# Reshaping a minibinder for D-beta-D-heptose 7-phosphate kinase

A tryptophan on a beta strand is the most distinctive residue of this site on D-beta-D-heptose 7-phosphate kinase from Pseudomonadota. The site also offers valines, leucines and a phenylalanine, interspersed with charged and polar side chains. Every effect on binding described here, like every structure, is predicted by computation and has not been measured.

Target sequence: MNQYPAERIARARVLVVGDVMLDRYWFGEVDRISPEAPVPVVRVARREDRLGGAANVARNVAALGAQVTLIGVVGADEVGHRIERMAAEEGVRTDLVSDTEHPTTLKMRVLGRQQQLLRVDFEQHPEPAALDGISAAVARQLAQHDIVVLSDYAKGVLDRVESIIAAAVGHSLPVLVDPKGDHYERYRGATLVTPNRAEMREAVGRWKTEDELAERAQRLRLDLDLEALLVTRSEQGMTLFTDAGRDHADAAAHEVYDVSGAGDTVLATLAVMRAVGLSWGDAMRWANRAGGIVVGKLGTSVVTAAELAGEST

Starting design, a minibinder of 67 residues: MKKKTFQKVKGDNGKFYLETIDYGEYVELIFLNKDKKILLRVEIDKEDYPFSGHDITVYINPSLLKN

The predicted pose of the binder on its target:
């Protein structure tokens, strides 16, 4: 694998559009029984916030040394304001639509007894006016960027994904998609789609052999008019499908501590490497290395340019 | 004066309820099963309470159901 192209990456301009959210971790002790009932009481002692969804993809792009703009929807609330501040602190430019009828998407986790006790998802579909705002933001940003990344978490920001893809293609920009659900027709005309193993199974059904996977992947890729389909496969690494056929990279990690956000790191690395002119095969190999680094870290993390460059020895 | 809300929420194993009590200084979240029996109480500082009250989904660790 060649040297990390840090100088070219610094000039790469990545537009990230998608479902923005905050991951909020509440750490508490389970330390008393309620007088009303014999149930545990968790007193939250510490809070930790992390950017989630499309915002995590954007922070990974910034950490790799590229320029990034994030488009999404937030509410006029504390969570939305925190996302703005955290994005700025991590070098992510924002063009967020504020929707006063929409609480900002929040995934809240309560941890105690050395485990996650519960997760509460606060979400609401954006109003049509917010989707008009997304379209307007995309229109403002496309000419100033080299590549578009669509991060779909099925929270509604990408309800009009077909028009976003069409607009990006009209500017001759590559479009990379982190897909959700089983209706992949929505992504027709994108450049690359990156399902994980479960998402791929949802789209094309179960497969028993590598040859069966390849047949189904190539059929899906051609049906959607994609240049590439990249299937991330956890401990089995990742497999790229193009007109040149199947190209596989074995998993790079020696040990896996936390897989949270690994897909976001892979997607961000693919986008940055493609933006500076690497082939899909070379971009995949950088992304596989980045994924291997990030899963060795606790919690939702990023890979820095320095970390990825150091691994080139 | 404390404020209370009570709402039905969905979960991965069926329906649950969430009662929220705002004591002013802190907030208590009370998670209840379909029979309205208390599963867990969570106390958080008021400034950490983010709720809008819109679509809520809970994912409860099964170990809490074996108390």
């Amino acid at each position: 694998m060649n040297q990390y192209p840090a100088e070219r990456i610094a000039r790469a301009r990545v537009l990230v559009v998608g479902d923005v959210m905050l991951d909020r971790y509440w750490f508490g002790e389970v330390d008393r029984i309620s007088p009303e009932a014999p149930v545990p009481v968790v007193r939250v002692a510490r809070r930790e916030d992390r950017l989630g969804g499309a915002a995590n993809v954007a922070r990974n792009v910034a950490a790799l040394g590229a320029q990034v703009t994030l488009i999404g929807v937030v509410g006029a609330d504390e969570v939305g304001h925190r996302i703005e501040r955290m994005a700025a602190e991590e070098g992510v430019r924002t063009d967020l639509v504020s929707d006063t009828e929409h609480p900002t998407t929040l995934k809240m986790r309560v941890l105690g007894r050395q485990q996650q006790l519960l997760r509460v998802d606060f979400e609401q579909h954006p109003e049509p006016a917010a989707l008009d705002g997304i379209s307007a933001a995309v229109a403002r940003q496309l000419a100033q960027h080299d590549i578009v990344v669509l991060s779909d978490y099925a929270k509604g920001v990408l309800d009009r994904v077909e028009s976003i893809i069409a607009a990006a293609v009209g500017h001759s920009l590559p479009v990379l998609v982190d897909p959700k659900g089983d209706h992949y027709e929505r992504y027709r005309g994108a450049t690359l789609v990156t399902p994980n193993r479960a998402e791929m199974r949802e789209a094309v059904g179960r497969w028993k052999t590598e040859d069966e996977l390849a047949e189904r992947a190539q059929r899906l890729r051609l049906d959607l008019d994609l240049e590439a389909l990249l299937v991330t496969r956890s401990e089995q690494g990742m497999t790229l499908f193009t007109d040149a056929g199947r190209d596989h990279a074995d998993a790079a990690a020696h040990e896996v501590y936390d897989v949270s956000g690994a897909g976001d790191t892979v997607l961000a690395t693919l986008a940055v490497m493609r933006a500076v002119g690497l082939s899909w095969g070379d971009a995949m190999r950088w992304a596989n290395r980045a994924g291997g680094i990030v899963v060795g870290k606790l919690g939702t993390s990023v890979v820095t340019a320095a970390e990825l460059a150091g691994e080139s020895t | 004066m404390k404020k209370k809300t009570f709402q039905k929420v969905k979960g991965d194993n069926g329906k649950f309820y969430l009662e929220t009590i705002d004591y002013g200084e802190y907030v208590e979240l009370i998670f209840l099963n379909k029979d309205k029996k208390i599963l867990l109480r969570v106390e958080i500082d008021k400034e950490d309470y983010p709720f809008s009250g819109h679509d809520i989904t809970v994912y409860i660790n099964p170990s809490l159901l074996k108390n």

In the starting model, the binder pairs its backbone with two stretches of the target. Its fourth strand runs alongside target P40 to V44, while its fifth strand and the flanking loops follow target L117 to E123. The tryptophan, target W26, lies against binder L29 and I44. All replacements below are in the binder, and each variant is made from the running best and compared with it.

## 1. I to E at position 38

Replacing I with E at position 38 has a neutral predicted effect. This loop residue rests against target V39 as either isoleucine or glutamate, which suggests that the contact does not need a fully hydrophobic side chain. The starting design remains the running best.

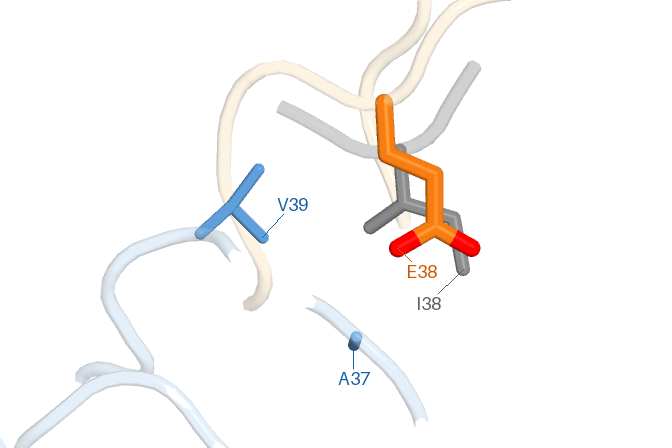
I to E at binder position 38, with the old side chain in gray, the new one in orange, and target A37 and V39 in blue. Dashes in these pictures mark polar contacts in a single prediction; the text follows the consensus of the predictions, so the two can differ.

## 2. E to I at position 43

The variant with E to I at position 43 is superior by the score and becomes the running best. In the fourth strand, both residues lie against target V41 and R43 and form backbone hydrogen bonds with target V42 and V44. Elsewhere, binder N61 loses its hydrogen bond to target Q115.

No new partner explains the gain. Isoleucine branches at its beta carbon, a shape that favors strands, and it may also offer a better nonpolar surface to the target's valine and the carbon stem of its arginine.

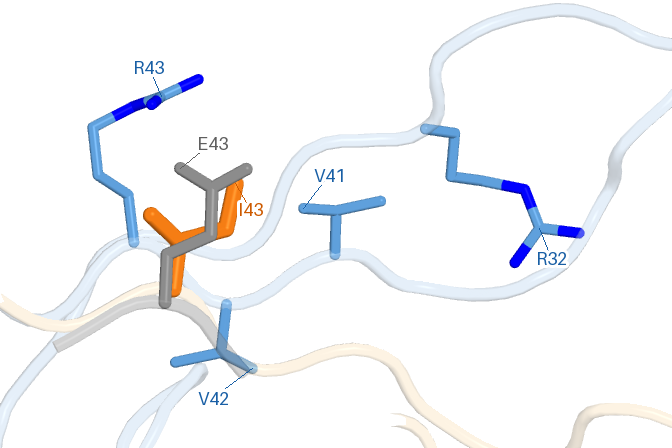
E to I at binder position 43, with target R32, V41, V42 and R43.

## 3. R to E at position 41 and V to M at position 42

Together, R to E at position 41 and V to M at position 42 have a negative predicted effect, and neither is kept. Binder E41 preserves the fourth strand's backbone bonds but lacks the arginine's contact with target V39. Binder M42 still meets target V110 but not W26, which binder L29 also leaves. Poorer coverage of the tryptophan is a plausible cost, although the two replacements cannot be judged separately.

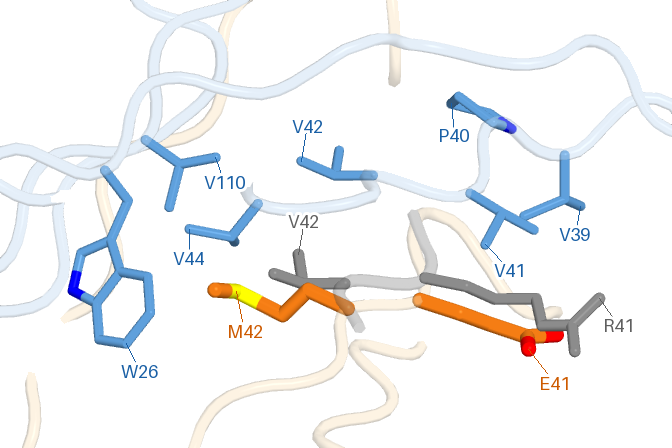
R to E at binder position 41 and V to M at position 42, with target residues including W26, V39, V41 and V110.

## 4. D to W at position 55 and L to N at position 64

With D to W at position 55 and L to N at position 64, the design is inferior by the score and is set aside. Both positions sit in loops. Binder D55 shares a backbone hydrogen bond with target E123, whereas W55 finds no lasting partner. Binder N64 still touches target L117, but nearby binder N61 loses its bonds to the backbone of target Q116 and L117. The pairing thus appears to fray at both ends of the fifth strand.

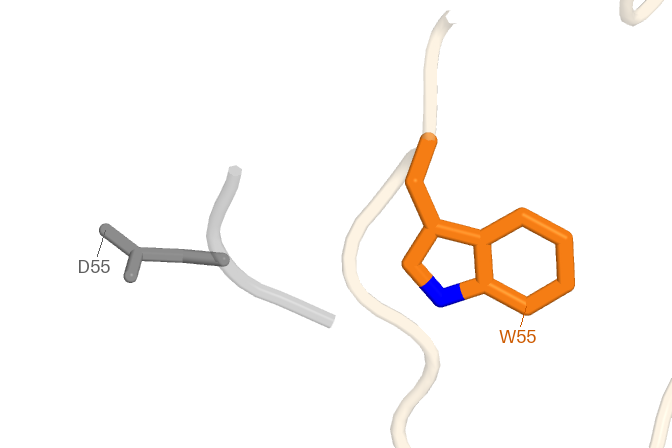
D to W at binder position 55, with the old binder overlaid on the new pose and no target residue near enough to draw.

## 5. R to K at position 41 and V to A at position 42

The predicted effect of R to K at position 41 with V to A at position 42 is negative, so the running best stands. Lysine retains the charge and backbone bonds but not the contact with target V39. Alanine only grazes target V42, where the binder's valine reaches target W26 and V110, and binder L29 again leaves W26. The resemblance to variant 3 suggests that valine suits position 42, though both variants also alter position 41.

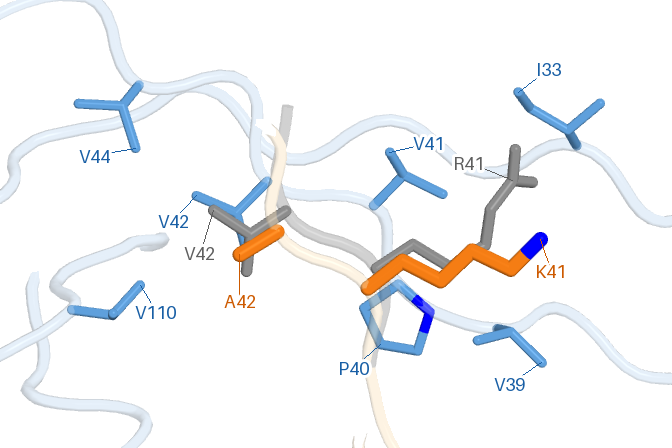
R to K at binder position 41 and V to A at position 42, with target residues including V39, V41, V42 and V110.

## 6. H to S at position 54

Changing H to S at position 54 leaves the design about level by the score, and histidine stays. In this loop, histidine touches target P103 and forms a hydrogen bond with target Q124. Serine keeps P103 and trades Q124 for target F122, so that hydrogen bond seems dispensable.

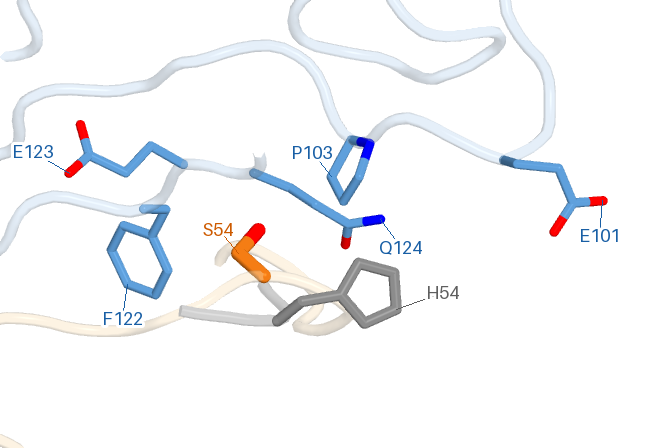
H to S at binder position 54, with target E101, P103, F122, E123 and Q124.

## 7. D to L at position 55 and I to Y at position 60

Combining D to L at position 55 with I to Y at position 60 gives a variant that is inferior by the score, and both are dropped. In the fifth strand, tyrosine settles against target L118, which isoleucine only brushes. However, binder L55 lacks the backbone bond to target E123, and binder N61 loses its bond to target Q116. Both variants that replace D55 lose the E123 bond, so aspartate may support the loop shape that allows it.

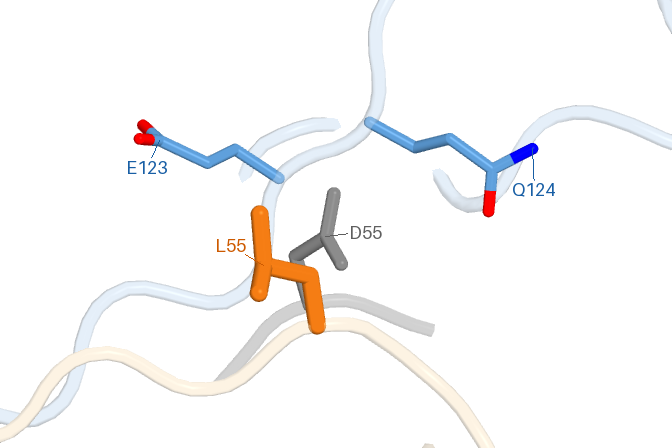
D to L at binder position 55, with target E123 and Q124.

## 8. L to E at position 64

For L to E at position 64, the predicted effect is negative, and leucine is retained. Glutamate keeps target L117, adds a contact with target Q115 and makes a backbone hydrogen bond to target R113. Meanwhile, binder V42 leaves target V110, and binder H54 loses its bond to target Q124. A charged group may be a poor neighbor for the target's leucine, a reading that also fits the polar asparagine in variant 4.

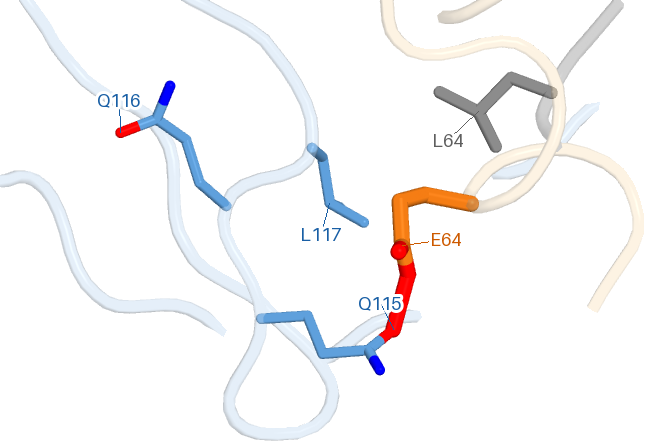
L to E at binder position 64, with the old binder overlaid on the new pose beside target Q115, Q116 and L117.

## 9. Y to W at position 59

Replacing Y with W at position 59 makes the design far superior by the score, and it becomes the running best. Both residues hold the fifth strand's backbone pairing with target R119. Tyrosine lies against target R119 and D121, while the larger tryptophan spreads over target Q116, L118 and R119.

A broad ring suits leucine and the stems of long polar side chains, which may explain the gain. Accompanying shifts could contribute too: binder F31 leaves target V120 as binder I56 reaches it, and binder D12 forms a salt bridge with target R119, albeit close to the like charge of target D121.

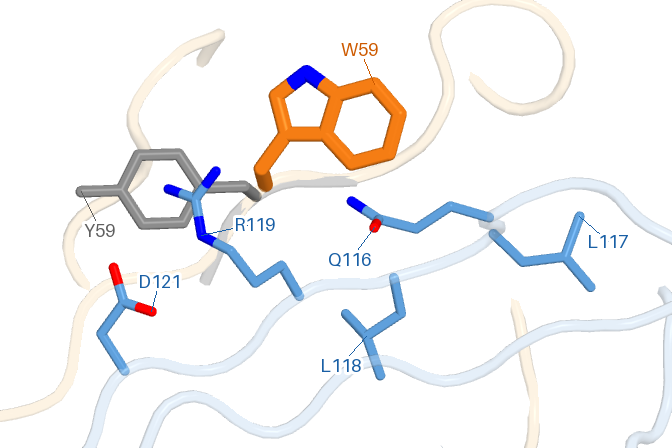
Y to W at binder position 59, with target Q116, L117, L118, R119 and D121.

## 10. L to N at position 39 and F to L at position 51

The pair L to N at position 39 and F to L at position 51 has a negative predicted effect and is not carried forward. Position 39, in the fourth strand, only skims target V39 and P40 with either residue. Loop position 51 loses its faint contact with target F122. These small local changes explain little. The cost may be indirect, since binder I43 leaves target R43 and binder I56 leaves target V120, even as other contacts form.

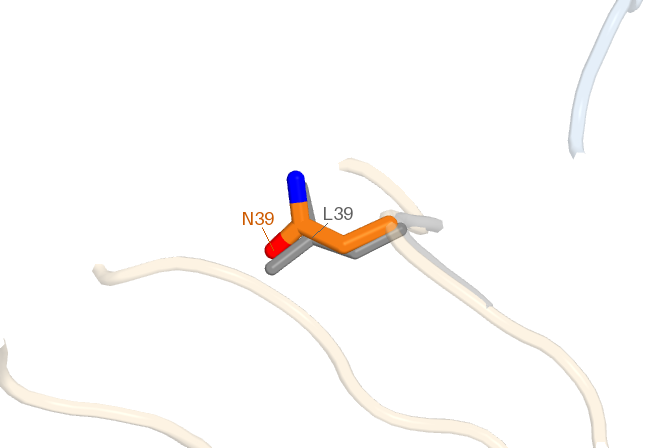
L to N at binder position 39, with no target residue near enough to draw.

## 11. L to Y at position 40 and V to I at position 58

With L to Y at position 40 and V to I at position 58, the variant is far inferior by the score and is discarded. Binder Y40 keeps target P40 but exchanges target L118 for V42 and L117. Binder I58 meets target V120 as valine does, while binder I56 loses that contact. Both replacements enlarge strand residues, so crowding is a reasonable inference, though neither can be blamed alone.

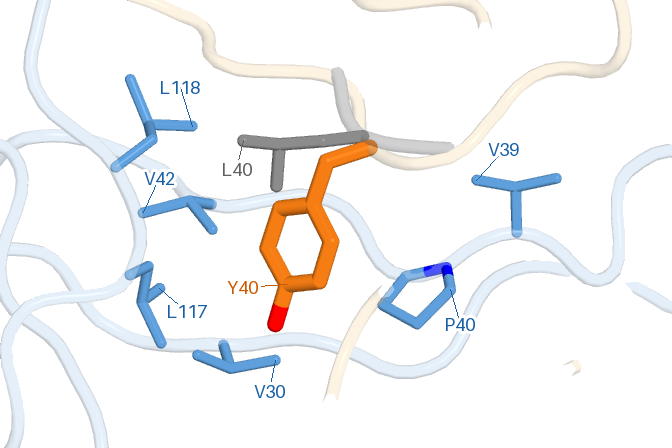
L to Y at binder position 40, with target residues including P40, V42, L117 and L118.

## 12. R to Y at position 41

The predicted effect of R to Y at position 41 is neutral, leaving the running best unchanged. Tyrosine reproduces the arginine's contacts with target V39 and V41 and its backbone bonds to target P40 and V42. This strand position apparently has no need for a positive charge.

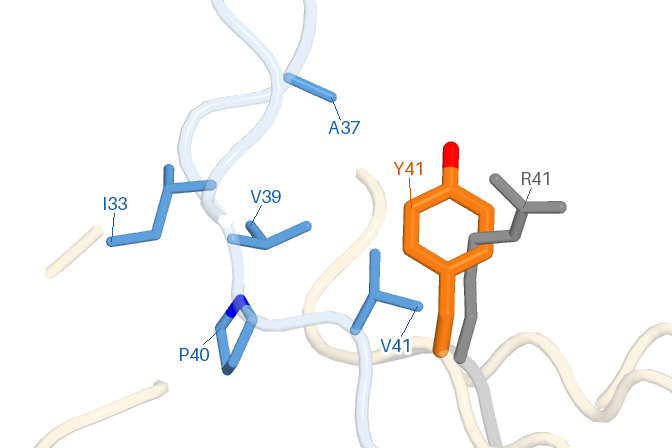
R to Y at binder position 41, with target I33, A37, V39, P40 and V41.

## 13. H to I at position 54

A variant with H to I at position 54 is roughly equal by the score and is not adopted. Isoleucine keeps the loop against target P103 and adds target F122. Histidine, serine and isoleucine all fare alike, so extra hydrophobic surface seems to bring little here.

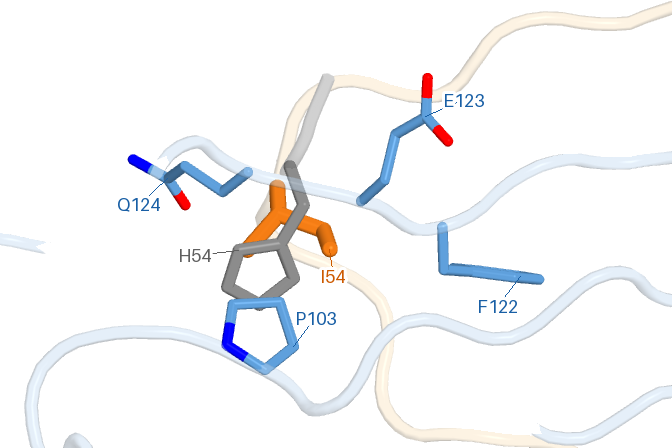
H to I at binder position 54, with target P103, F122, E123 and Q124.

## 14. V to W at position 58

Changing V to W at position 58 has a strongly negative predicted effect, and valine stays. Tryptophan touches target L118 as well as V120, but binder L40 loses L118 and binder I56 loses V120. The ring probably displaces its neighbors from the target. As in variant 11, added bulk at this fifth-strand position accompanies a large setback, even though tryptophan is favored at adjacent position 59.

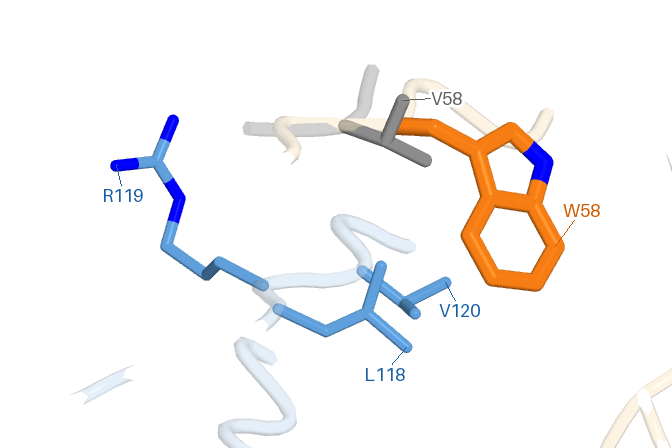
V to W at binder position 58, with target L118, R119 and V120.

## 15. R to V at position 41 and I to F at position 56

Together, R to V at position 41 and I to F at position 56 are superior by the score, and both enter the running best. Binder V41 keeps the backbone bonds and the contact with target V41, while giving up target V39. Binder F56 covers target V120 and F122, as isoleucine does. Elsewhere, binder L40 gains target L117 and binder F51 settles against target F122.

Valine may steady the strand, and phenylalanine may fill the nonpolar patch more fully, but their contributions cannot be separated. The result also suggests that losing target V39 is not enough to explain variants 3 and 5.

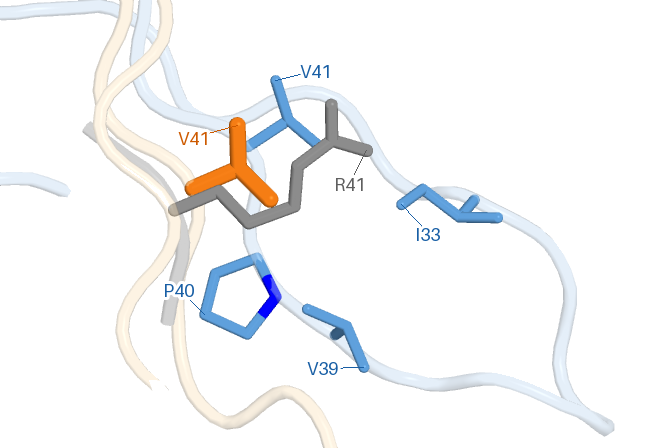
R to V at binder position 41, with target I33, V39, P40 and V41.

## 16. S to E at position 63

Replacing S with E at position 63 is neutral in its predicted effect, so serine remains. In this loop, serine makes only glancing contact with target Q115 and glutamate has no stable partner, consistent with a position at the margin of the interface.

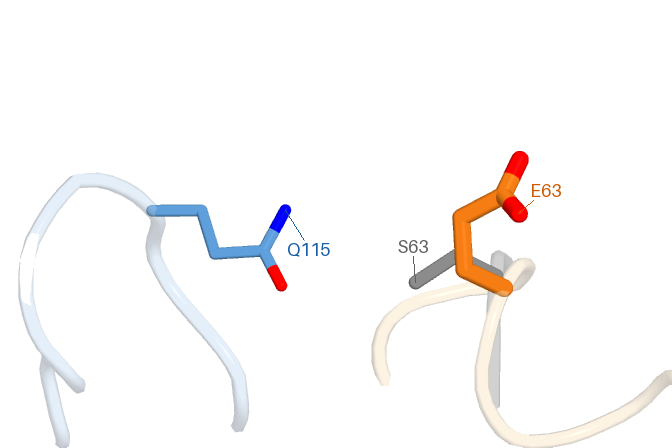
S to E at binder position 63, with target Q115.

## The final design and what the target wants

The overall best is variant 15, which is far superior to the start by the score and has a confidently predicted interface. It carries R to V at position 41, E to I at position 43, I to F at position 56 and Y to W at position 59.

Final sequence: MKKKTFQKVKGDNGKFYLETIDYGEYVELIFLNKDKKILLVVIIDKEDYPFSGHDFTVWINPSLLKN

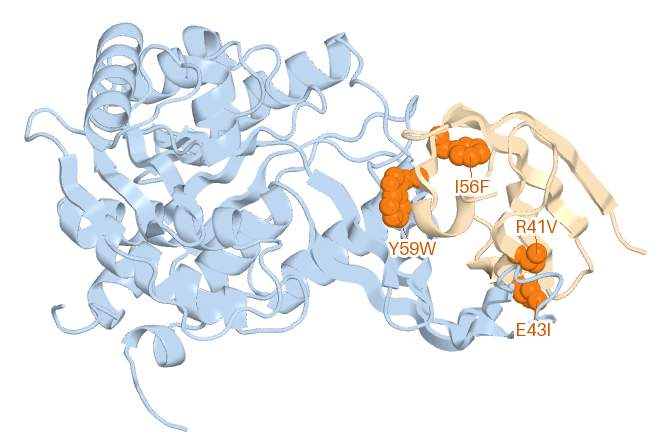
The whole final complex, with the target in pale blue, the binder in pale orange and the side chains that differ from the start as orange spheres.

The predictions favor a binder that pairs its backbone with both target stretches: positions 41 and 43 with target P40, V42 and V44, and positions 57, 59 and 61 with target D121, R119 and L117. On that framework, the clearest preferences are tryptophan at 59, spanning target Q116, L118 and R119, and the nonpolar, branched isoleucine at 43. Valine at 41 and phenylalanine at 56 are favored as a pair. Binder I44 and P50 cover target W26, while binder D12 and D48 supply acidic partners for target R119 and R47.

The predictions also favor keeping a compact valine at binder position 58 and leucine at 64. Evidence from paired replacements supports, less firmly, leucine at 39 and 40, valine at 42, phenylalanine at 51 and aspartate at 55. Positions 38, 54 and 63 tolerate the replacements tried. The changes to avoid, by these predictions, are added bulk at 58 and possibly 40, an acidic side chain at 64, and loop replacements that loosen the backbone bonds flanking the fifth strand.